The target was a Cellulomonas protein annotated as polyketide cyclase / dehydrase and lipid transport.

Target sequence: MGVPKETSASIEIPVNPDLAWRALTTAAGAPTEPPVWHLEHAAVTLDTFSPAEAAGGYGAWNGVEYRVSAHLVPRGARQTLVVLTAESDLEPHGIAGAARAARSRRQVRRDLEALAAAVGEQVARWSTTAG

Starting minibinder sequence: MRRRIELYWFFYSYVRGGRPYASADVVFVDEDGNVEAYALKPRRLRRPPPFLEVIHVVLDSEEAKRRALELAERILEELAR

Modelled complex:
């Protein structure tokens, strides 16, 4: 239909994918059943995950539902790229609908960027724990 | 110097509300480490999941990125059929 809409954040961290997965799940919140990631403006309930490889689920920002995905890409033996993406099927209606969609997209981007940063901080914290 | 762009296609399936779906994420990483990602709209699957497929390709132009997105859309449609 057209070029897909982009909402993303990423970080490359100096750990293998197993450790990257632990950092991601630690930064996103405590383990639950089903797993839930707690972001600043939304909770993402995971319905798909494969440890050290990928995760996916849905959350809502300002009532707009987004599919959120995470992919862990090995870049070397001790290097992983963590990619966070989001997509919504909502078509805005009218000026109010467009404003809500824009606000929601901005919050999603901020939340994903914050999660990516938190993953990096978690890895950094592990590397400086005992000196 | 010509730009080198790494492309990762992630094709995956999941179940929501008892119905199977397929989707894709397309990720570009340039030489400076800048990341650009796209999420394709999900398609309903007519066959049972699961699958997870990662394809890595190196591109040499910005024009190739558009073609890669178009190809991903076609592949996703075929996977969902």
């Amino acid at each position: 239909m057209g070029v897909p809409k982009e909402t993303s954040a990423s970080i490359e961290i100096p750990v293998n994918p197993d450790l990257a997965w632990r950092a991601l799940t630690t930064a996103a919140g405590a383990p639950t059943e089903p797993p839930v990631w707690h972001l600043e403006h939304a909770a993402v309930t995971l319905d798909t995950f494969s440890p050290a490889e990928a995760a996916g689920g849905y959350g809502a920002w300002n009532g707009v539902e987004y599919r959120v995905s995470a992919h862990l890409v090995p870049r070397g033996a001790r290097q992983t790229l963590v990619v966070l993406t989001a997509e919504s099927d909502l078509e805005p209606h009218g000026i109010a609908g467009a404003a809500r969609a824009a606000r929601s997209r901005r919050q999603v981007r901020r939340d994903l960027e914050a999660l990516a940063a938190a993953v990096g901080e978690q890895v950094a914290r592990w590397s400086t724990t005992a000196g | 110097m010509r730009r080198r762009i790494e492309l990762y296609w992630f094709f995956y399936s999941y179940v929501r509300g008892g119905r199977p779906y397929a989707s894709a994420d397309v990720v570009f990483v340039d030489e400076d480490g800048n990341v650009e990602a796209y999420a394709l709209k999900p398609r309903r699957l007519r066959r049972p999941p699961p699958f997870l497929e990662v394809i890595h390709v190196v591109l040499d132009s910005e024009e190739a990125k558009r073609r890669a997105l178009e190809l991903a859309e076609r592949i996703l449609e075929e996977l969902a059929r």

All structures and effects on binding were computed, and none was measured by experiment.

## Mutant 1: L52F and E73R

Binder L52, in strand 4, lay against target E53, while binder E73, in the helix, grazed target G2 and P4. The pair was evaluated against the starting design for its predicted effect on binding, and the call was favorable. F52 rested on target A54, and R73 made no lasting contact. The larger ring may have covered the target's sheet better, although neither mutation was tested alone. Both were carried forward as the baseline.

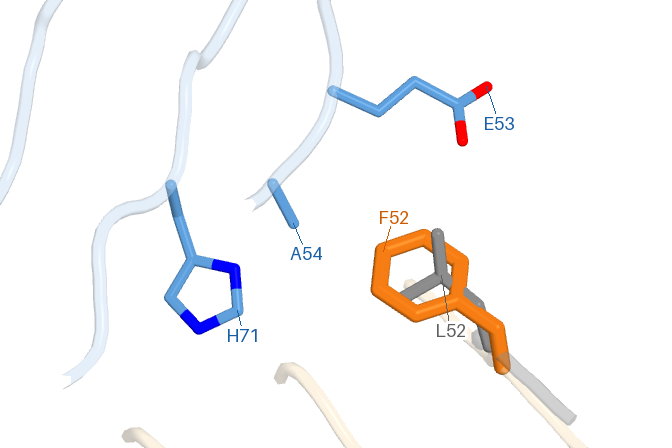
L52F near target E53, A54 and H71, with the old side chain in gray, the new one in orange and target residues in blue. Only one of the repeated predictions is pictured each time, with dashes for its possible hydrogen bonds; the text counts only contacts that most of the models share.

## Mutant 2: V27F

Binder V27, in strand 2, made a hydrophobic contact with target V83. The model suggested that V27F greatly hindered recognition of the target. F27 reached target H71 and T85 as well as V83, and binder A39 gained a backbone hydrogen bond to target V3. Despite these additions, the ring was probably too bulky for a site that suited valine. The baseline was kept.

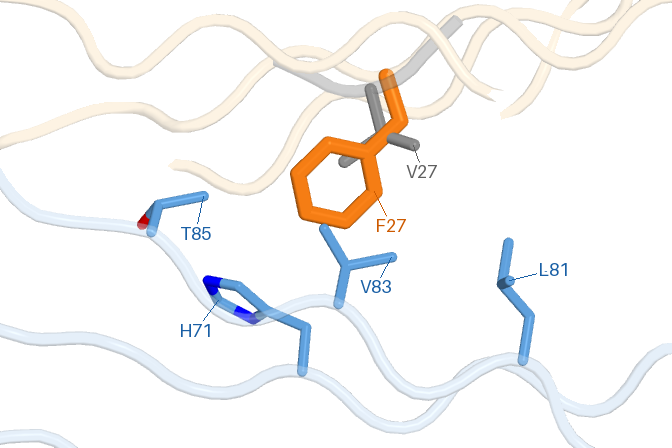
V27F with target H71, L81, V83 and T85.

## Mutant 3: V35Q

Binder V35, in strand 3, sat against target S10 and L81. Computed against the baseline, V35Q was strongly negative for binding. The complex could not be modelled reliably, and the mutation was dropped. A flexible, polar glutamine was presumably a poor substitute for a compact, strand-favoring valine beside the target's leucine.

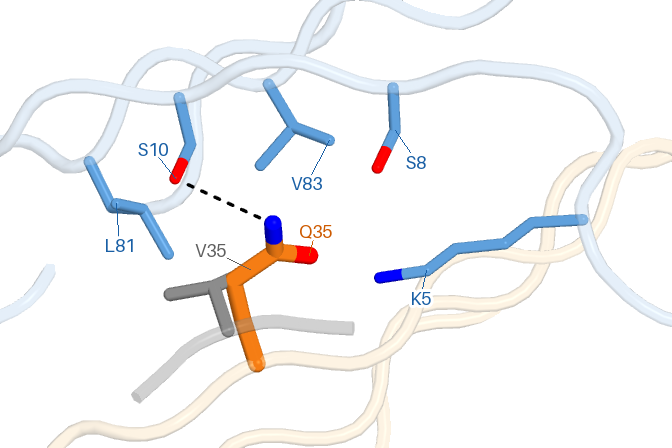
V35Q with target K5, S8, S10, L81 and V83.

## Mutant 4: R16V and V35W

Binder R16, in strand 1, lay against target Y58 and formed a salt bridge with target E65, while binder V35 touched target S10 and L81. Benchmarked against the baseline, the double mutant ranked far lower for predicted binding and was discarded. Its placement on the target was uncertain. Valine could not supply the salt bridge and tryptophan may have crowded its site, but their effects were not separable here.

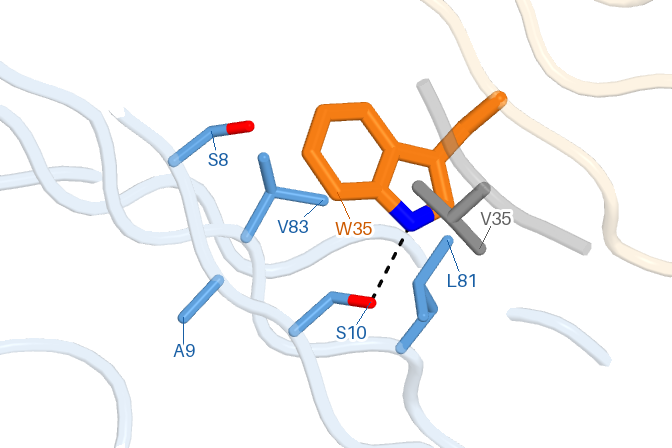
V35W with target S8, A9, S10, L81 and V83.

## Mutant 5: Y8F and E36Q

Binder Y8, in strand 1, contacted target V73 and hydrogen-bonded to target R75. Binder E36, in strand 3, only brushed target K5. Owing to the two mutations, the modelled complex weakened, and the baseline stood. F8 kept the V73 contact but lost the hydrogen bond, Q36 grazed target E6, and binder L40 came to rest on target P4. The missing hydroxyl was a plausible cause, though E36Q may have contributed.

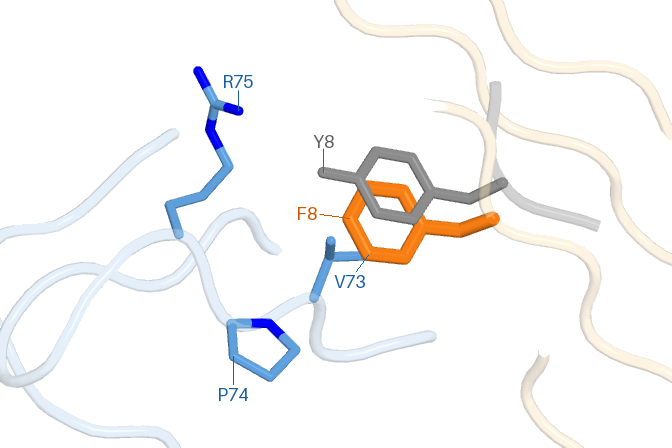
Y8F with target V73, P74 and R75.

## Mutant 6: V29R

Binder V29, in strand 2, leaned on target R75. The predicted interaction between the target and the V29R mutant benefited. R29 kept that contact and added a salt bridge to target E12, which apparently outweighed the nearby positive charge of R75. Elsewhere, the backbone of binder A37 gained hydrogen bonds to target E6 and S8, and binder Y38 settled against target E6. V29R joined L52F and E73R in the new baseline.

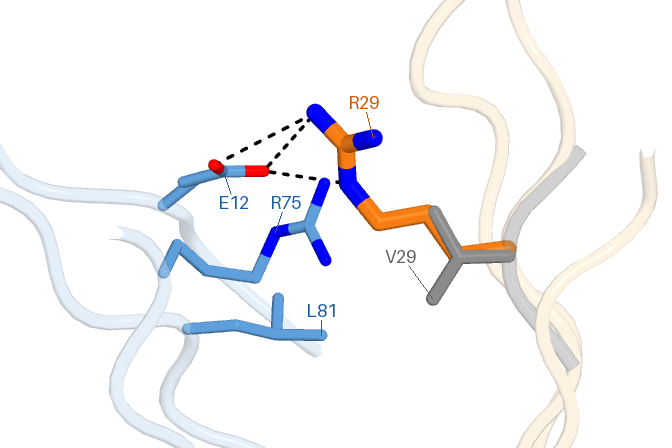
V29R with target E12, R75 and L81.

## Mutant 7: P50R

Binder P50 lay in a loop and had no persistent contact with the target. P50R was evaluated for its effect on binding, and the computed call was unfavorable. R50 made no lasting contact either, so the interface offered no explanation. Proline may have helped to hold the loop in shape, and it was retained.

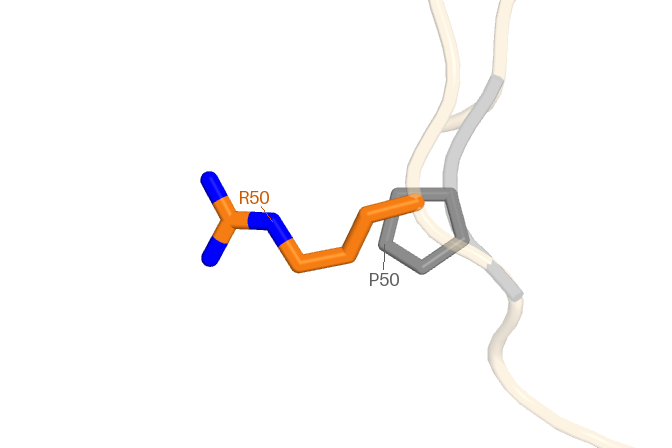
P50R, with no target residue close enough to be drawn.

## Mutant 8: A22V and P50R

Neither binder A22, in strand 2, nor binder P50 engaged the target consistently. The model suggested that mutating both severely hindered recognition, and the pair was rejected. The new side chains also stayed off the target, but binder A37 lost its backbone hydrogen bond to target S8. The decline was larger than with P50R alone, which pointed to an added, indirect cost from A22V.

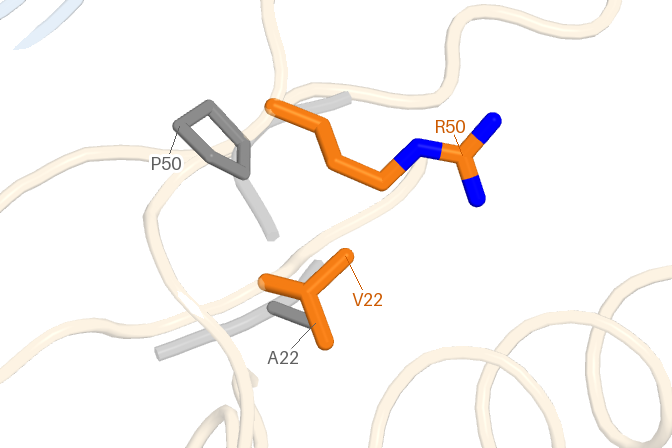
P50R and A22V, with no target residue near enough to show.

## Mutant 9: V27F

Binder V27, which contacted target V83, was replaced by phenylalanine in the baseline that now carried R29. The computed outcome was strongly negative for binding. F27 again touched target H71, V83 and T85, and the binder shifted position. Binder A39 gained a contact with target E6, but binder Y12 lost its hydrogen bond to target S69, and binder Y14 lost both its hydrogen bond to target Y58 and its contact with target D47. Accommodating the ring seemed to displace strand 1, and valine was kept.

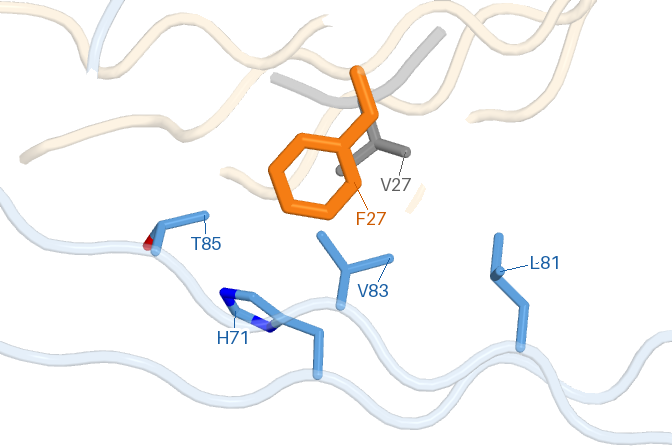
V27F beside target H71, L81, V83 and T85.

## Mutant 10: F10Y

Binder F10, in strand 1, rested on target H71 and V73. Benchmarked against the baseline, F10Y ranked lower for predicted binding and was not adopted. Y10 retained the H71 contact but lost V73. The added hydroxyl, which gained no hydrogen bond to the target, may have moved the ring away from its nonpolar partner.

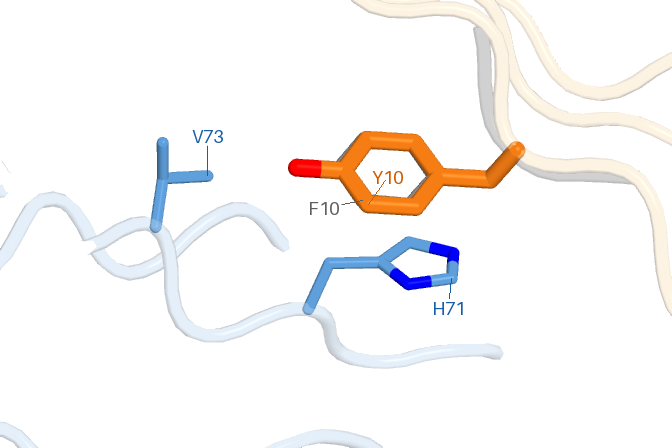
F10Y with target H71 and V73.

## Mutant 11: E6Y and E36R

Binder E6, in strand 1, formed a salt bridge with target R75, while binder E36 made only glancing contact with target E6. With E6Y and E36R, the complex was predicted to weaken. Y6 merely skimmed target R75, whereas R36 lay against target E6 and formed a salt bridge with it. The new charge pair perhaps failed to repay the loss of the old one, although neither mutation was isolated. The baseline was unchanged.

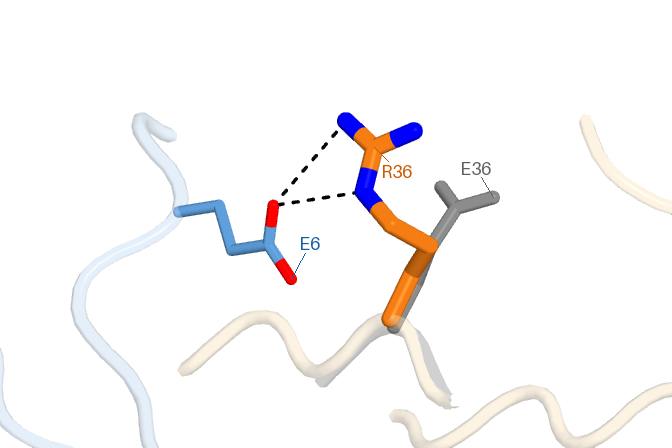
E36R with target E6.

## Mutant 12: A22V

Binder A22, which had no regular partner on the target, was mutated on its own. The modelled interaction between the target and the A22V mutant suffered badly, and alanine was kept. V22 made no lasting contact, and the backbone hydrogen bond from binder A37 to target S8 was lost, as in mutant 8. A22V was thus enough for a large decline, possibly because the branched side chain disturbed the binder's own packing.

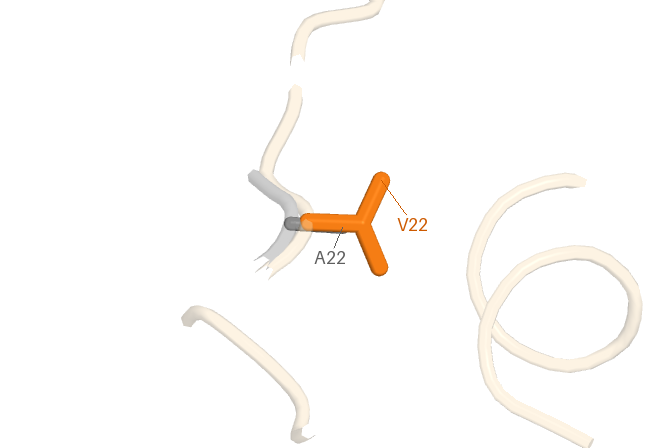
A22V, with no target residue within drawing range.

## Mutant 13: R16V

Binder R16 contacted the ring of target Y58 and paired with target E65. R16V was evaluated alone for its predicted effect on binding, and the call was strongly unfavorable. No dependable binding position emerged, so arginine stayed. Valine had neither the charge nor the reach of arginine, which probably explained the result. This mutation could have accounted for the decline in mutant 4, leaving the effect of V35W unresolved.

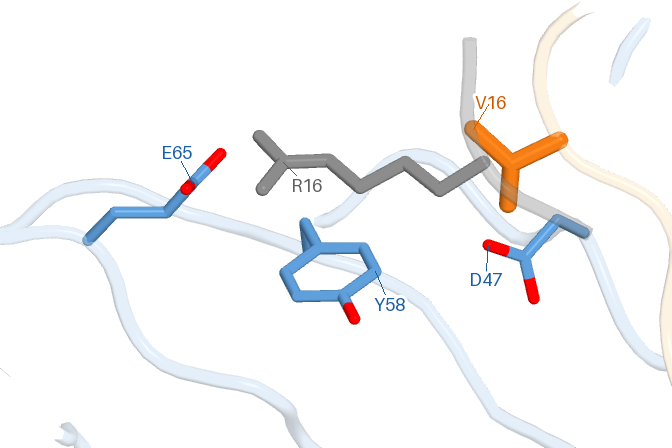
R16V with target D47, Y58 and E65.

## Mutant 14: R29V and V57L

Binder R29 formed a salt bridge with target E12 and lay against target R75, while binder V57, in strand 4, had no stable target contact. The model suggested that R29V with V57L hindered recognition, and the baseline was retained. V29 kept only the R75 contact, and L57 stayed off the target. Binder Y38 gained a contact with target V3, but binder Y14 lost target D47, and binder A37 lost its backbone hydrogen bond to target E6. The result agreed with the value of R29 inferred from mutant 6, though the share due to V57L was unknown.

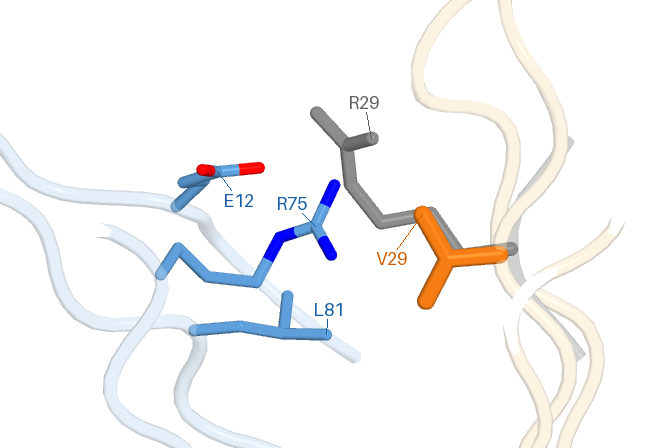
R29V with target E12, R75 and L81.

## Mutant 15: V27F and D60E

Binder V27 sat on target V83, and binder D60, in a loop, had no consistent partner on the target. Computed against the baseline, V27F with D60E was strongly negative for binding and was set aside. F27 now touched target S10 and V83, while E60 stayed off the target. Binder E36 gained a salt bridge to target K5, and binder Y38 and A39 met target V3 and E87, respectively. However, binder A37 lost its backbone hydrogen bonds to target E6 and S8, and binder Y14 lost target D47. Crowding by F27 was again the likely cause.

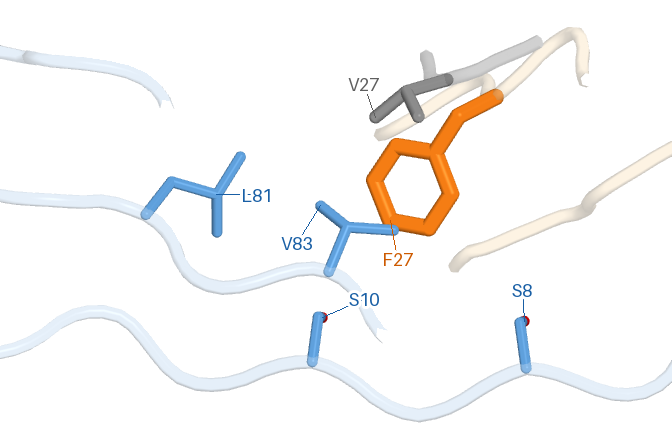
V27F with target S8, S10, L81 and V83.

## Mutant 16: S13T and P20F

Binder S13, in strand 1, and binder P20, in strand 2, both lacked lasting target contacts. Benchmarked against the baseline, the double mutant ranked far lower for predicted binding and was not kept. Neither new residue engaged the target, yet binder Y14 lost target D47, binder A37 lost its hydrogen bond to target S8, and binder K41 lost its salt bridge to target E91. These scattered losses suggested a change in the shape of the binder's sheet, which could not be assigned to either mutation.

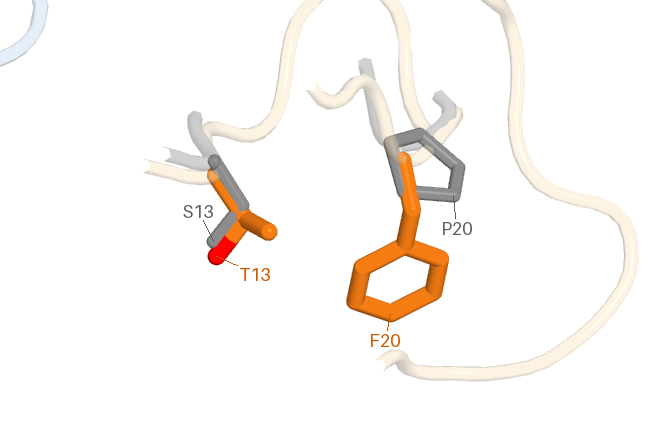
S13T and P20F, with no target residue close enough to appear.

## Mutant 17: A37N

Binder A37, in strand 3, hydrogen-bonded through its backbone to target E6 and S8. Owing to A37N, the modelled complex weakened sharply, and alanine was retained. The mutant could not be placed on the target with confidence. Asparagine is larger and more polar than alanine, and it may have obstructed the close approach that these backbone bonds required.

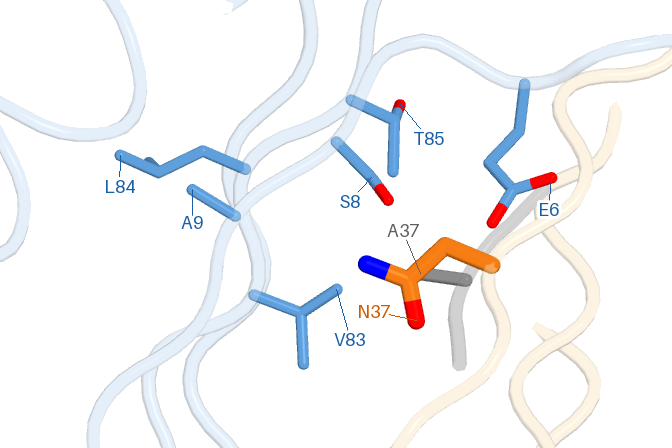
A37N with target E6, S8, A9, V83, L84 and T85.

## Mutant 18: R16K and V27F

Binder R16 engaged target Y58 and E65, and binder V27 touched target V83. The predicted interaction between the target and the R16K/V27F mutant suffered greatly, and the baseline held. The model gave no trustworthy arrangement of the complex. Lysine kept the charge but lacked arginine's flat guanidinium group. Because V27F alone had produced a large decline, the adequacy of lysine remained an open question.

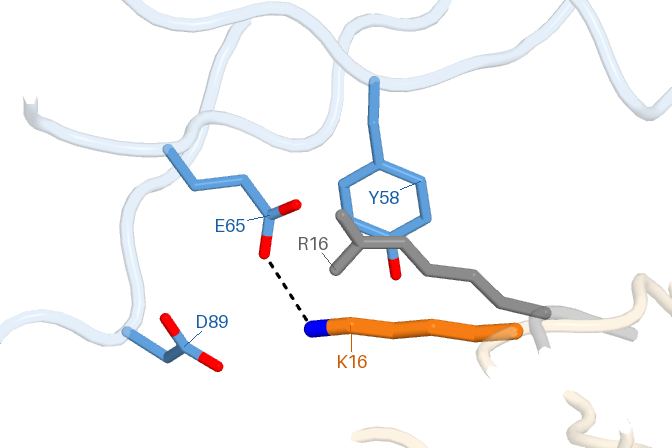
R16K with target Y58, E65 and D89.

## Mutant 19: W9L and V27F

Binder W9, in strand 1, made no sustained target contact, whereas binder V27 met target V83. The pair was evaluated for its effect on binding, and the computed call was strongly unfavorable. The binding position was again uncertain, and neither mutation was adopted. V27F probably contributed, and the loss of tryptophan may also have loosened the binder's fold, though W9L was not tested alone.

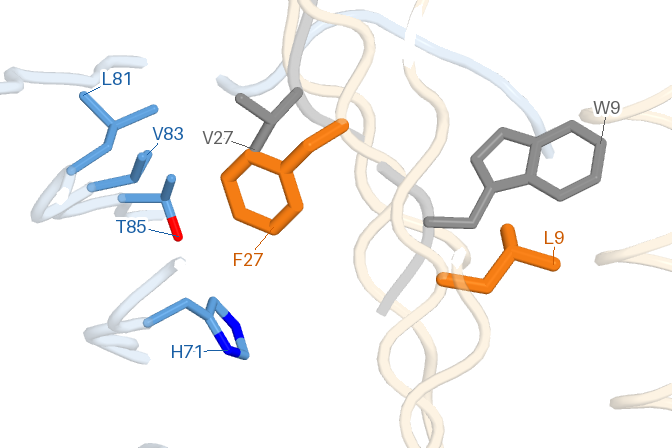
V27F and W9L with target H71, L81, V83 and T85.

## Final design and target preferences

The best design was mutant 6, carrying V29R, L52F and E73R. It ranked far above the starting design for predicted binding, and its interface was modelled with confidence.

Final sequence: MRRRIELYWFFYSYVRGGRPYASADVVFRDEDGNVEAYALKPRRLRRPPPFFEVIHVVLDSEEAKRRALELARRILEELAR

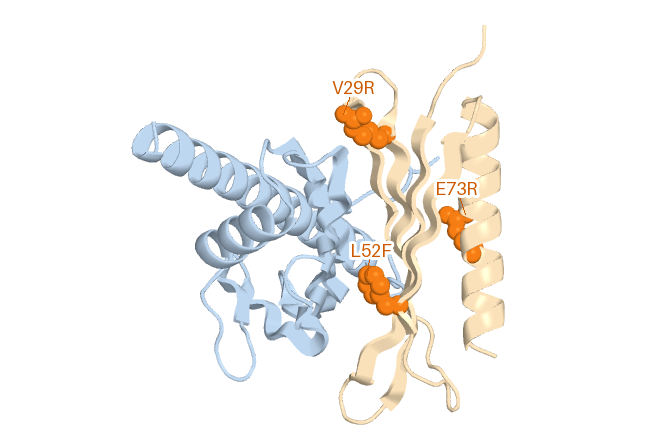
The final complex, with the target in pale blue, the binder in pale orange and the side chains that differ from the start as orange spheres.

The predictions favored a binder that laid aromatic side chains across the target's sheet. Binder Y8, F10, Y12 and Y14 covered target V73, H71, Y58 and R67, with the tyrosines hydrogen-bonding to target R75, S69 and Y58. Phenylalanine was preferred to tyrosine at binder position 10. Binder F52, introduced together with R73, rested on target A54 and H71, and binder D25, which was never varied, hydrogen-bonded to target H71 and T85.

Complementary charges surrounded this patch. Arginine was favored over valine at binder positions 16 and 29, opposite target E65 and E12, while binder E6 and K41 paired with target R75 and E91. Compact side chains were favored where the chains came close: valine at binder position 27 against target V83, valine at 35 against target S10 and L81, and alanine at 37, whose backbone bonded to target E6 and S8.

The predictions argued against a bulky ring at binder position 27 and against polar amides at 35 and 37. They also disfavored replacing binder A22 with valine or P50 with arginine, even though neither position held a lasting contact with the target. Added contacts did not improve predicted binding when they came at the expense of the existing fit.